# Nanobody design against the ATP synthase epsilon chain

The target was the epsilon chain of a Chloroflexota ATP synthase, possibly only one domain of it. The site spanned a largely nonpolar face of strands and loops, together with a neighbouring helical stretch. All structures and binding outcomes here were computed, and none was measured.

Target sequence: MSFTLEIVTPERLTWSGEATALVLPTVDGEVGILPKHEPYVTVLGLGEGRITTKDGGVELLAIIGGFVQVRPDRVLVLAESADLAADLDLTAIEKAKAEAEQALAQVDQADPGAVATARAAMARALLHLNVAERRRRRG

Starting nanobody: QVQLQESGGGLVQPGGSLRLSCAASGSSVRMFVAGWYRQAPGKQRELVAAINSSGNTIYADSVKGRFTISRDNAKNTVYLQMNSLKPEDTAVYYCTAAVTASATHYWGQGTQVTVSS

This is the structural model for those sequences.
Amino acid sequence: MSFTLEIVTPERLTWSGEATALVLPTVDGEVGILPKHEPYVTVLGLGEGRITTKDGGVELLAIIGGFVQVRPDRVLVLAESADLAADLDLTAIEKAKAEAEQALAQVDQADPGAVATARAAMARALLHLNVAERRRRRG
Amino acid sequence: QVQLQESGGGLVQPGGSLRLSCAASGSSVRMFVAGWYRQAPGKQRELVAAINSSGNTIYADSVKGRFTISRDNAKNTVYLQMNSLKPEDTAVYYCTAAVTASATHYWGQGTQVTVSS
């Protein structure tokens, strides 16, 4: 049993294919989706996504916001940002993390919007690093 | 500090209409993904509608065609126009919004909508 899955961002189609399971970060916590799931919609959070492909493989990705539309035979993920672990550049991630650390150190604590923005940049960098590390896995 | 304030709830007869508003306040605050959830007594909270930064929308099947979500970025406000209301729409309606491209969501206090003759 499988379902059609599409993961799209404003810029591109990030992933498309047949899946047997999908795990997503949502505002209600982590959600697992299997074939023939009842219709369901919700807002995505920030976290790791996991696709179990029809071939039995696993694809990891970083999900940052958006929503998901689930139907019994098809799932559409409309993410604000979605990056496959295989496409992540560890050097670029480490640079982004360093920049986020600097932004947090310099942020005006009296400006809650600026604080939220700086914290979000750090959360994104840490998510990308975690997703890339889990795929790479050192012995 | 980010705050979301809902308004526009109330008592309405079946077939009637209401317009909910959700205004975000706070310095440097911007809504990216915003939405409306509802929770009826004894039921789990469910998404009613959501809108992203590009204007794409998503609706629960139970409200599609009757409810419309929209946003006014200049006012940092999201609206839910609710038409052809049914008793089954009775619930507390909660606004939610992400204030950056991240998924950190804030929630309003809720506004009661009651559809009854």

Numbering is sequential along each chain, not by an antibody scheme. Every replacement was made in the binder, on the best design so far, called the parent.

1. Tyrosine in place of Phe32, methionine in place of Asn52 and glycine in place of Ile58 were predicted to bind far worse. Asn52 and Ile58 had both rested on target Phe67. The variant could not be placed reliably, so the cause remained unclear.

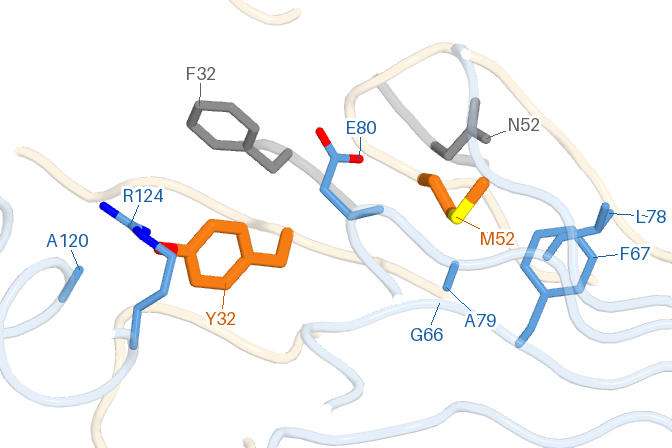
Positions 32 and 52 near target Phe67 and Glu80, with old side chains gray, new ones orange and target residues blue. Each close-up shows one of several predicted models, with close polar atoms joined by dashes; a bond that most other predictions lack is treated as absent in the text.

2. Isoleucine in place of Ser27, proline in place of Val33 and glutamine in place of Ser102 were expected to hurt badly. No dependable complex emerged. Val33 had lain against target Glu80, and proline, lacking a backbone NH, may have fitted poorly there.

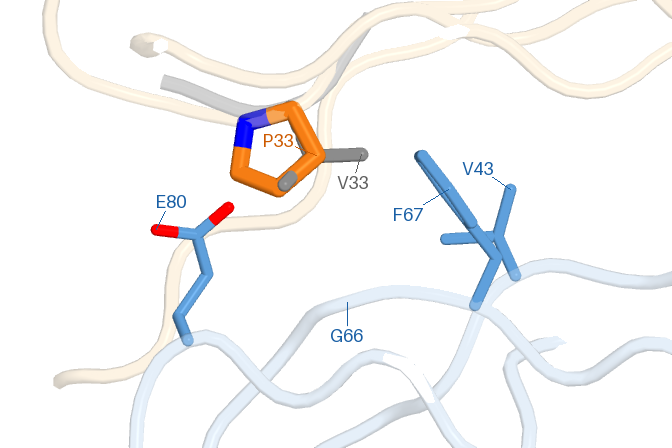
Proline in place of Val33, overlaid on the parent's pose beside target Gly66 and Glu80.

3. Glutamate in place of Ala101, glycine in place of Ala103 and asparagine in place of His105 were expected to reduce affinity. Position 103 lost target Leu46, and position 105 now only grazed target Val27 and Val43. Thinner cover of these nonpolar residues was a plausible cause.

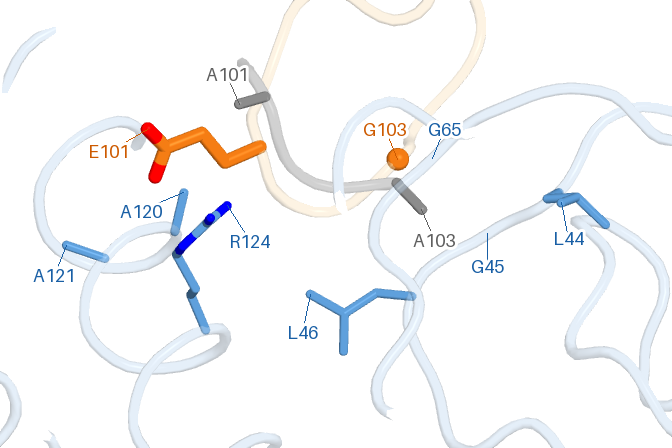
Glutamate at 101 and glycine at 103 near target Leu46 and Ala120.

4. With methionine in place of Asn52, phenylalanine in place of Ile58 and glycine in place of Ala103, the variant was predicted to bind worse. The binder shifted, and position 52 traded target Phe67 for Gly66 and Glu80. Position 58 lost target Gln69, while 103 loosened from target Leu46.

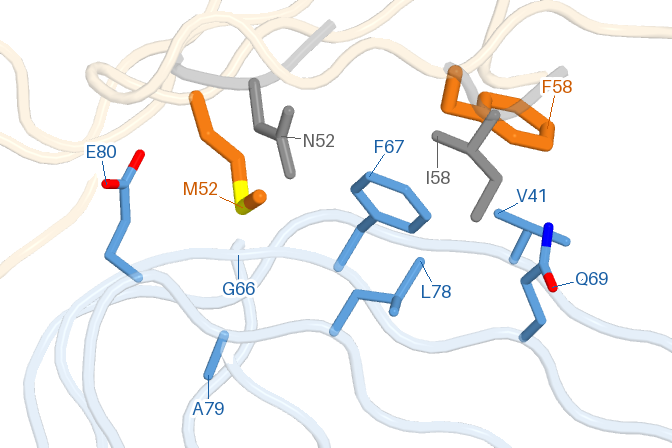
Phenylalanine at 58 and methionine at 52 by target Val41, Phe67 and Glu80.

5. Asparagine in place of Ser28, threonine in place of Val33 and glutamate in place of Ala101 were expected to enhance affinity. Threonine, shaped like valine but bearing a hydroxyl, met target Gly66 and hydrogen-bonded to target Glu80 through both side chain and backbone. Glu101 settled on target Ala120. These gains probably outweighed position 28's lost bond to target Asp111. This variant became the parent.

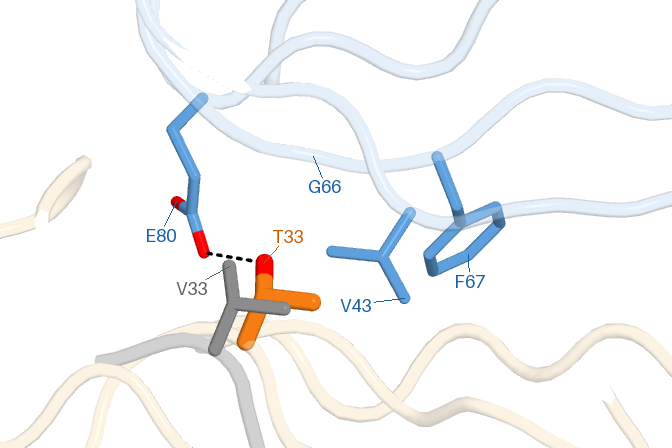
Threonine in place of Val33 beside target Gly66 and Glu80.

6. Lysine in place of Thr33, lysine in place of Asn52 and methionine in place of Asn56 were predicted to bind much worse. The modelled placement was unreliable. Although lysine could complement target Glu80, it may have been too long for the snug position Thr33 had occupied.

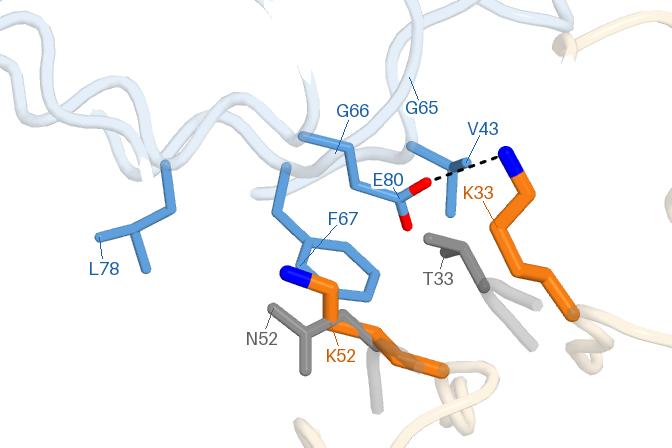
Lysines at 33 and 52 near target Phe67 and Glu80.

7. Leucine in place of Ile58, asparagine in place of Tyr59 and valine in place of Thr100 were expected to reduce affinity sharply. Leu58 kept target Val41 and Phe67, and the other two positions had made only glancing contact. The contacts did not explain the drop.

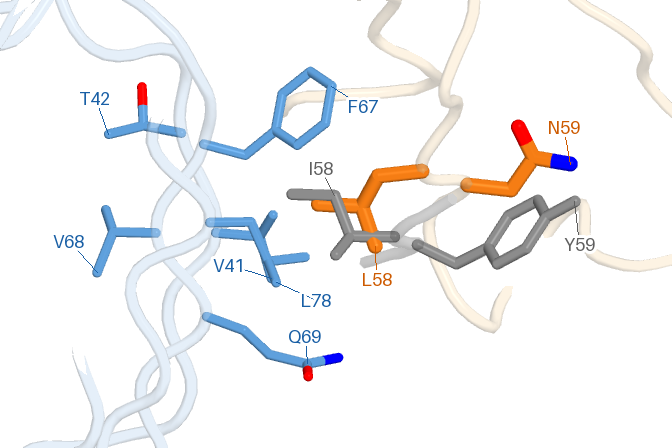
Leucine at 58 and asparagine at 59 near target Val41, Phe67 and Gln69.

8. Serine in place of Asn28, tyrosine in place of Phe32 and methionine in place of Ile58 were predicted to bind far worse. Met58 left target Val41 and reached target Val68, Gln69 and Leu78. Meanwhile, backbone-mediated hydrogen bonds disappeared from binder Thr33 to target Glu80 and from binder Tyr37 to target Val43, perhaps costing more than the new packing supplied.

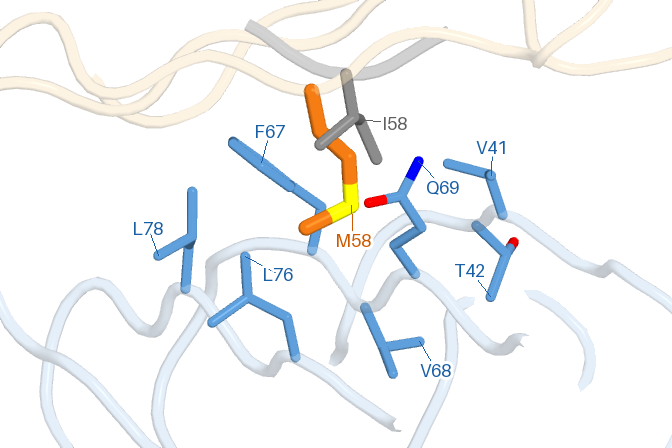
Methionine in place of Ile58 among target Val41, Phe67, Gln69 and Leu78.

9. Tyrosine in place of Phe32, methionine in place of Asn52 and isoleucine in place of Asn56 left predicted binding about level. Met52 spread from target Phe67 onto Pro10, Leu78, Ala79 and Glu80. However, position 32 eased off target Glu80 and binder Leu47 lost target Val43, possibly cancelling the gain. The parent was kept.

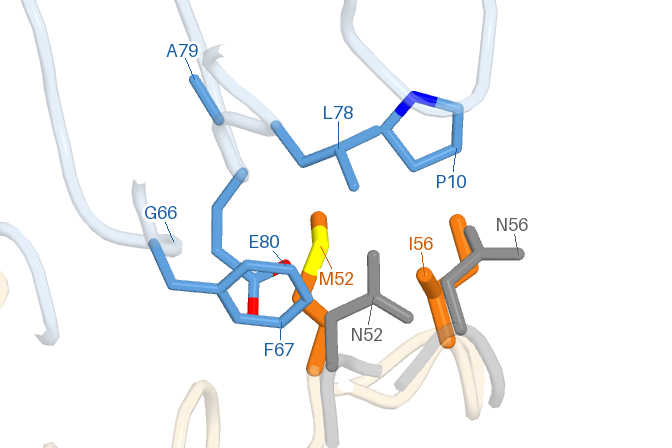
Methionine at 52 and isoleucine at 56 near target Pro10, Phe67 and Leu78.

10. Serine in place of Asn28, glycine in place of Ile58 and leucine in place of Ala98 were expected neither to help nor to hurt. Position 58 gave up its packing on target Val41 and Phe67, and Leu98 only brushed target Ile64. New contacts elsewhere, including binder Asn56 on target Leu78, may have compensated. The parent stayed.

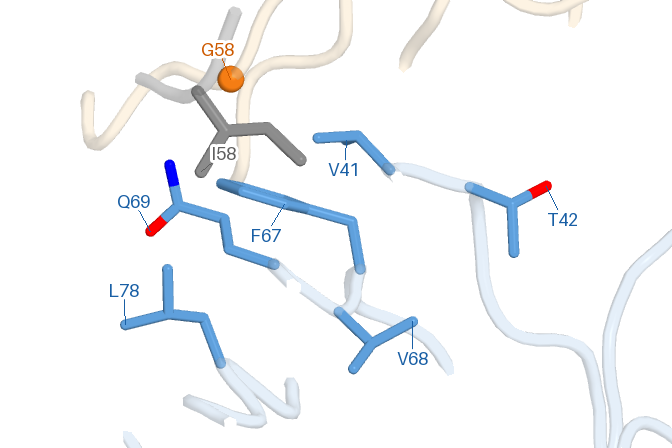
Glycine in place of Ile58 opposite target Val41 and Phe67.

11. Serine in place of Asn28, methionine in place of Asn52 and leucine in place of Ala98 were predicted to bind better. In a shifted pose, Ser28 met target Val115, and flexible Met52 covered target Pro10, Gly66, Phe67, Leu78 and Glu80. Leu98 reached target Gly45 and Ile64, which alanine had not, and binder Glu101 formed a salt bridge with target Arg119. Each replacement had appeared earlier without a gain, suggesting that the combination mattered. All three were carried forward.

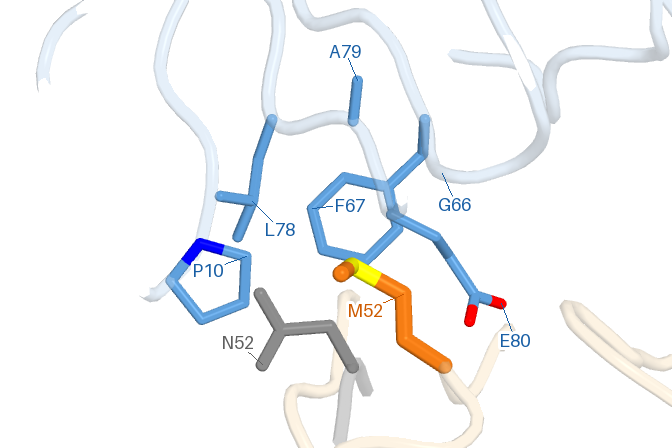
Methionine in place of Asn52 by target Pro10, Phe67, Leu78 and Glu80.

12. Tyrosine in place of Phe32, isoleucine in place of Asn56 and glycine in place of Ala103 made little difference to expected affinity. Tyr32 added target Ile64, and position 56 exchanged target Leu78 for Pro10 and Phe67, but binder Glu101 lost its salt bridge. None was kept.

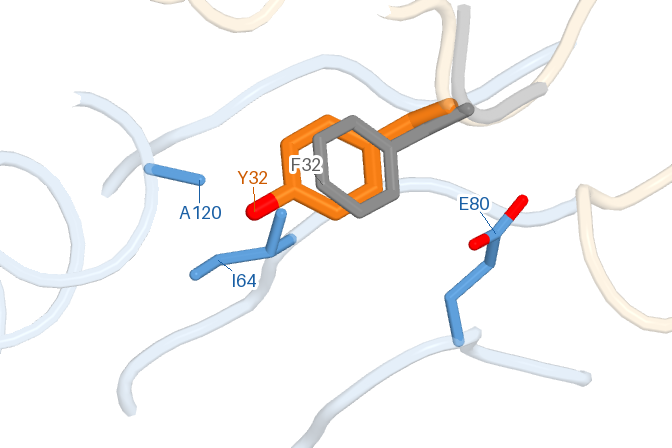
Tyrosine in place of Phe32 near target Ile64 and Glu80.

13. Leucine in place of Thr33, tryptophan in place of Glu101 and aspartate in place of Ala103 were expected to hurt severely. No trustworthy pose was found. Leucine lacked the hydroxyl that had bonded to target Gly66 and Glu80, tryptophan could not form the salt bridge, and aspartate put a charge near target Leu46. Any of these could have contributed.

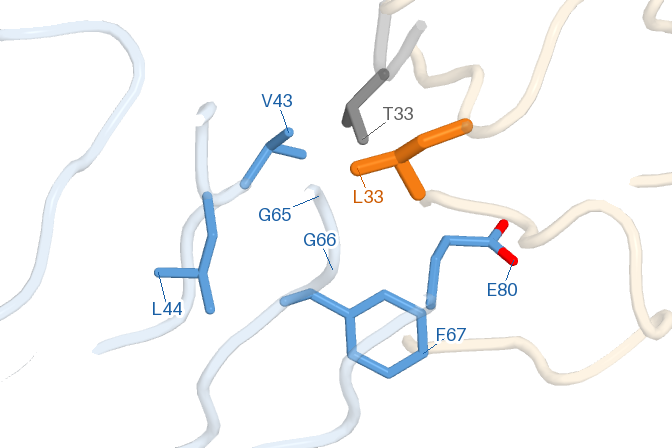
Leucine in place of Thr33 beside target Val43, Gly66 and Glu80.

14. With glutamine in place of Asn56, aspartate in place of Thr57 and asparagine in place of His105, predicted binding was essentially unchanged. Position 105 kept target Val27 but lost Val43 and a hydrogen bond to the target's Leu44 backbone. Extra packing by binder Thr33 and Ala50 on target Phe67 may have offset this. The parent stood.

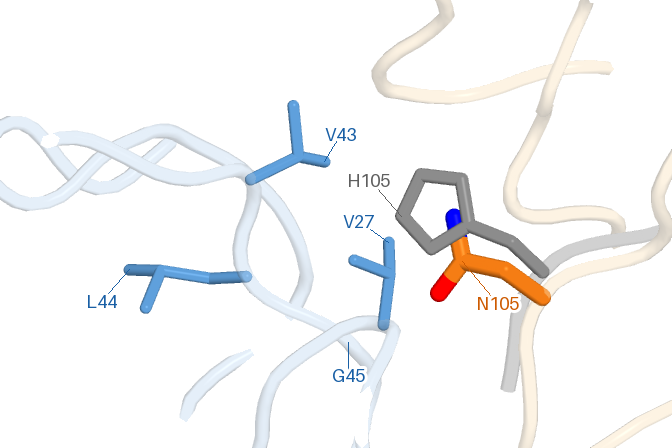
Asparagine in place of His105 near target Val27, Val43 and Leu44.

15. Tyrosine in place of Phe32, alanine in place of Asn56 and lysine in place of His105 were expected to reduce affinity. Tyr32 again added target Ile64, but Ala56 scarcely reached target Leu78, and Lys105 lost target Val43 and the Leu44 bond. Unlike in the previous variant, no gains appeared at unchanged positions, which may explain the difference.

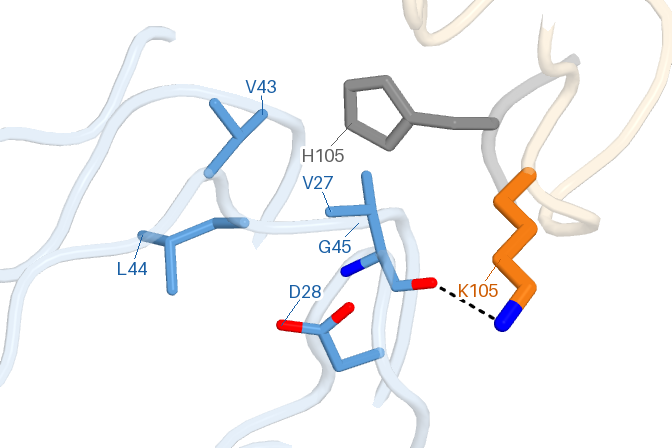
Lysine in place of His105 near target Val27, Asp28 and Val43.

16. Aspartate in place of Ser27, tyrosine in place of Phe32 and valine in place of Thr100 were expected to help. Val100 kept target Ala120 and added Leu46, nonpolar neighbours suited to a methyl where the hydroxyl had been. Tyr32 stayed on target Glu80, Asp27 made no lasting contact, and binder Arg30 gained a hydrogen bond to target Thr117. No replacement could be credited alone, and all were kept.

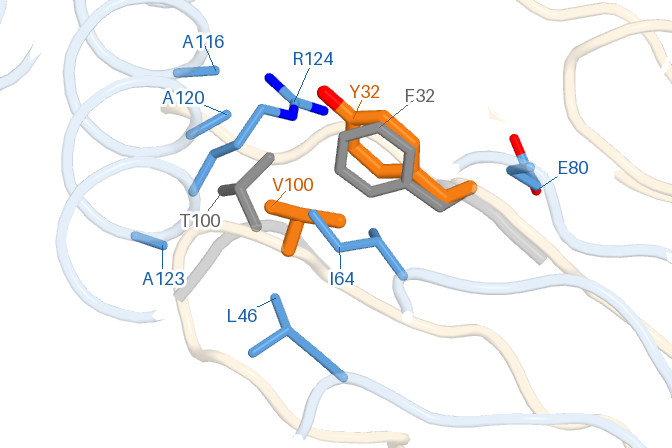
Valine at 100 and tyrosine at 32 near target Leu46, Glu80 and Ala120.

Variant 16 was the best overall, combining the changes from variants 5, 11 and 16. It was predicted to bind far better than the starting nanobody, with a confidently modelled interface.

Final nanobody: QVQLQESGGGLVQPGGSLRLSCAASGDSVRMYTAGWYRQAPGKQRELVAAIMSSGNTIYADSVKGRFTISRDNAKNTVYLQMNSLKPEDTAVYYCTALVVESATHYWGQGTQVTVSS

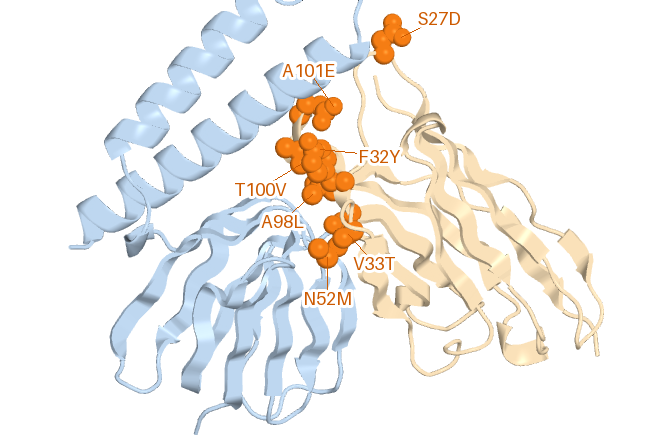
The final complex, with the target pale blue, the binder pale orange and side chains that differ from the start as orange spheres.

Taken together, the predictions favored a small hydrogen-bonding residue at binder position 33, with Thr33 and Ser53 both engaging target Glu80. Around it they favored nonpolar packing: methionine at 52 over target Phe67 and Leu78, leucine at 98 against target Ile64, and valine at 100 between target Leu46 and Ala120. Binder Tyr37, Leu47, Ile58 and His105 covered the target's Val27, Val41 and Val43 patch, while Glu101 lay against target Arg119.

The predictions argued against proline, lysine or leucine at 33, and against giving up Tyr37's bond to the target backbone. No variant that replaced Ile58, Ala103 or His105 improved on its parent, though some broke even. Because replacements always came in groups, these preferences remained inferences about combinations.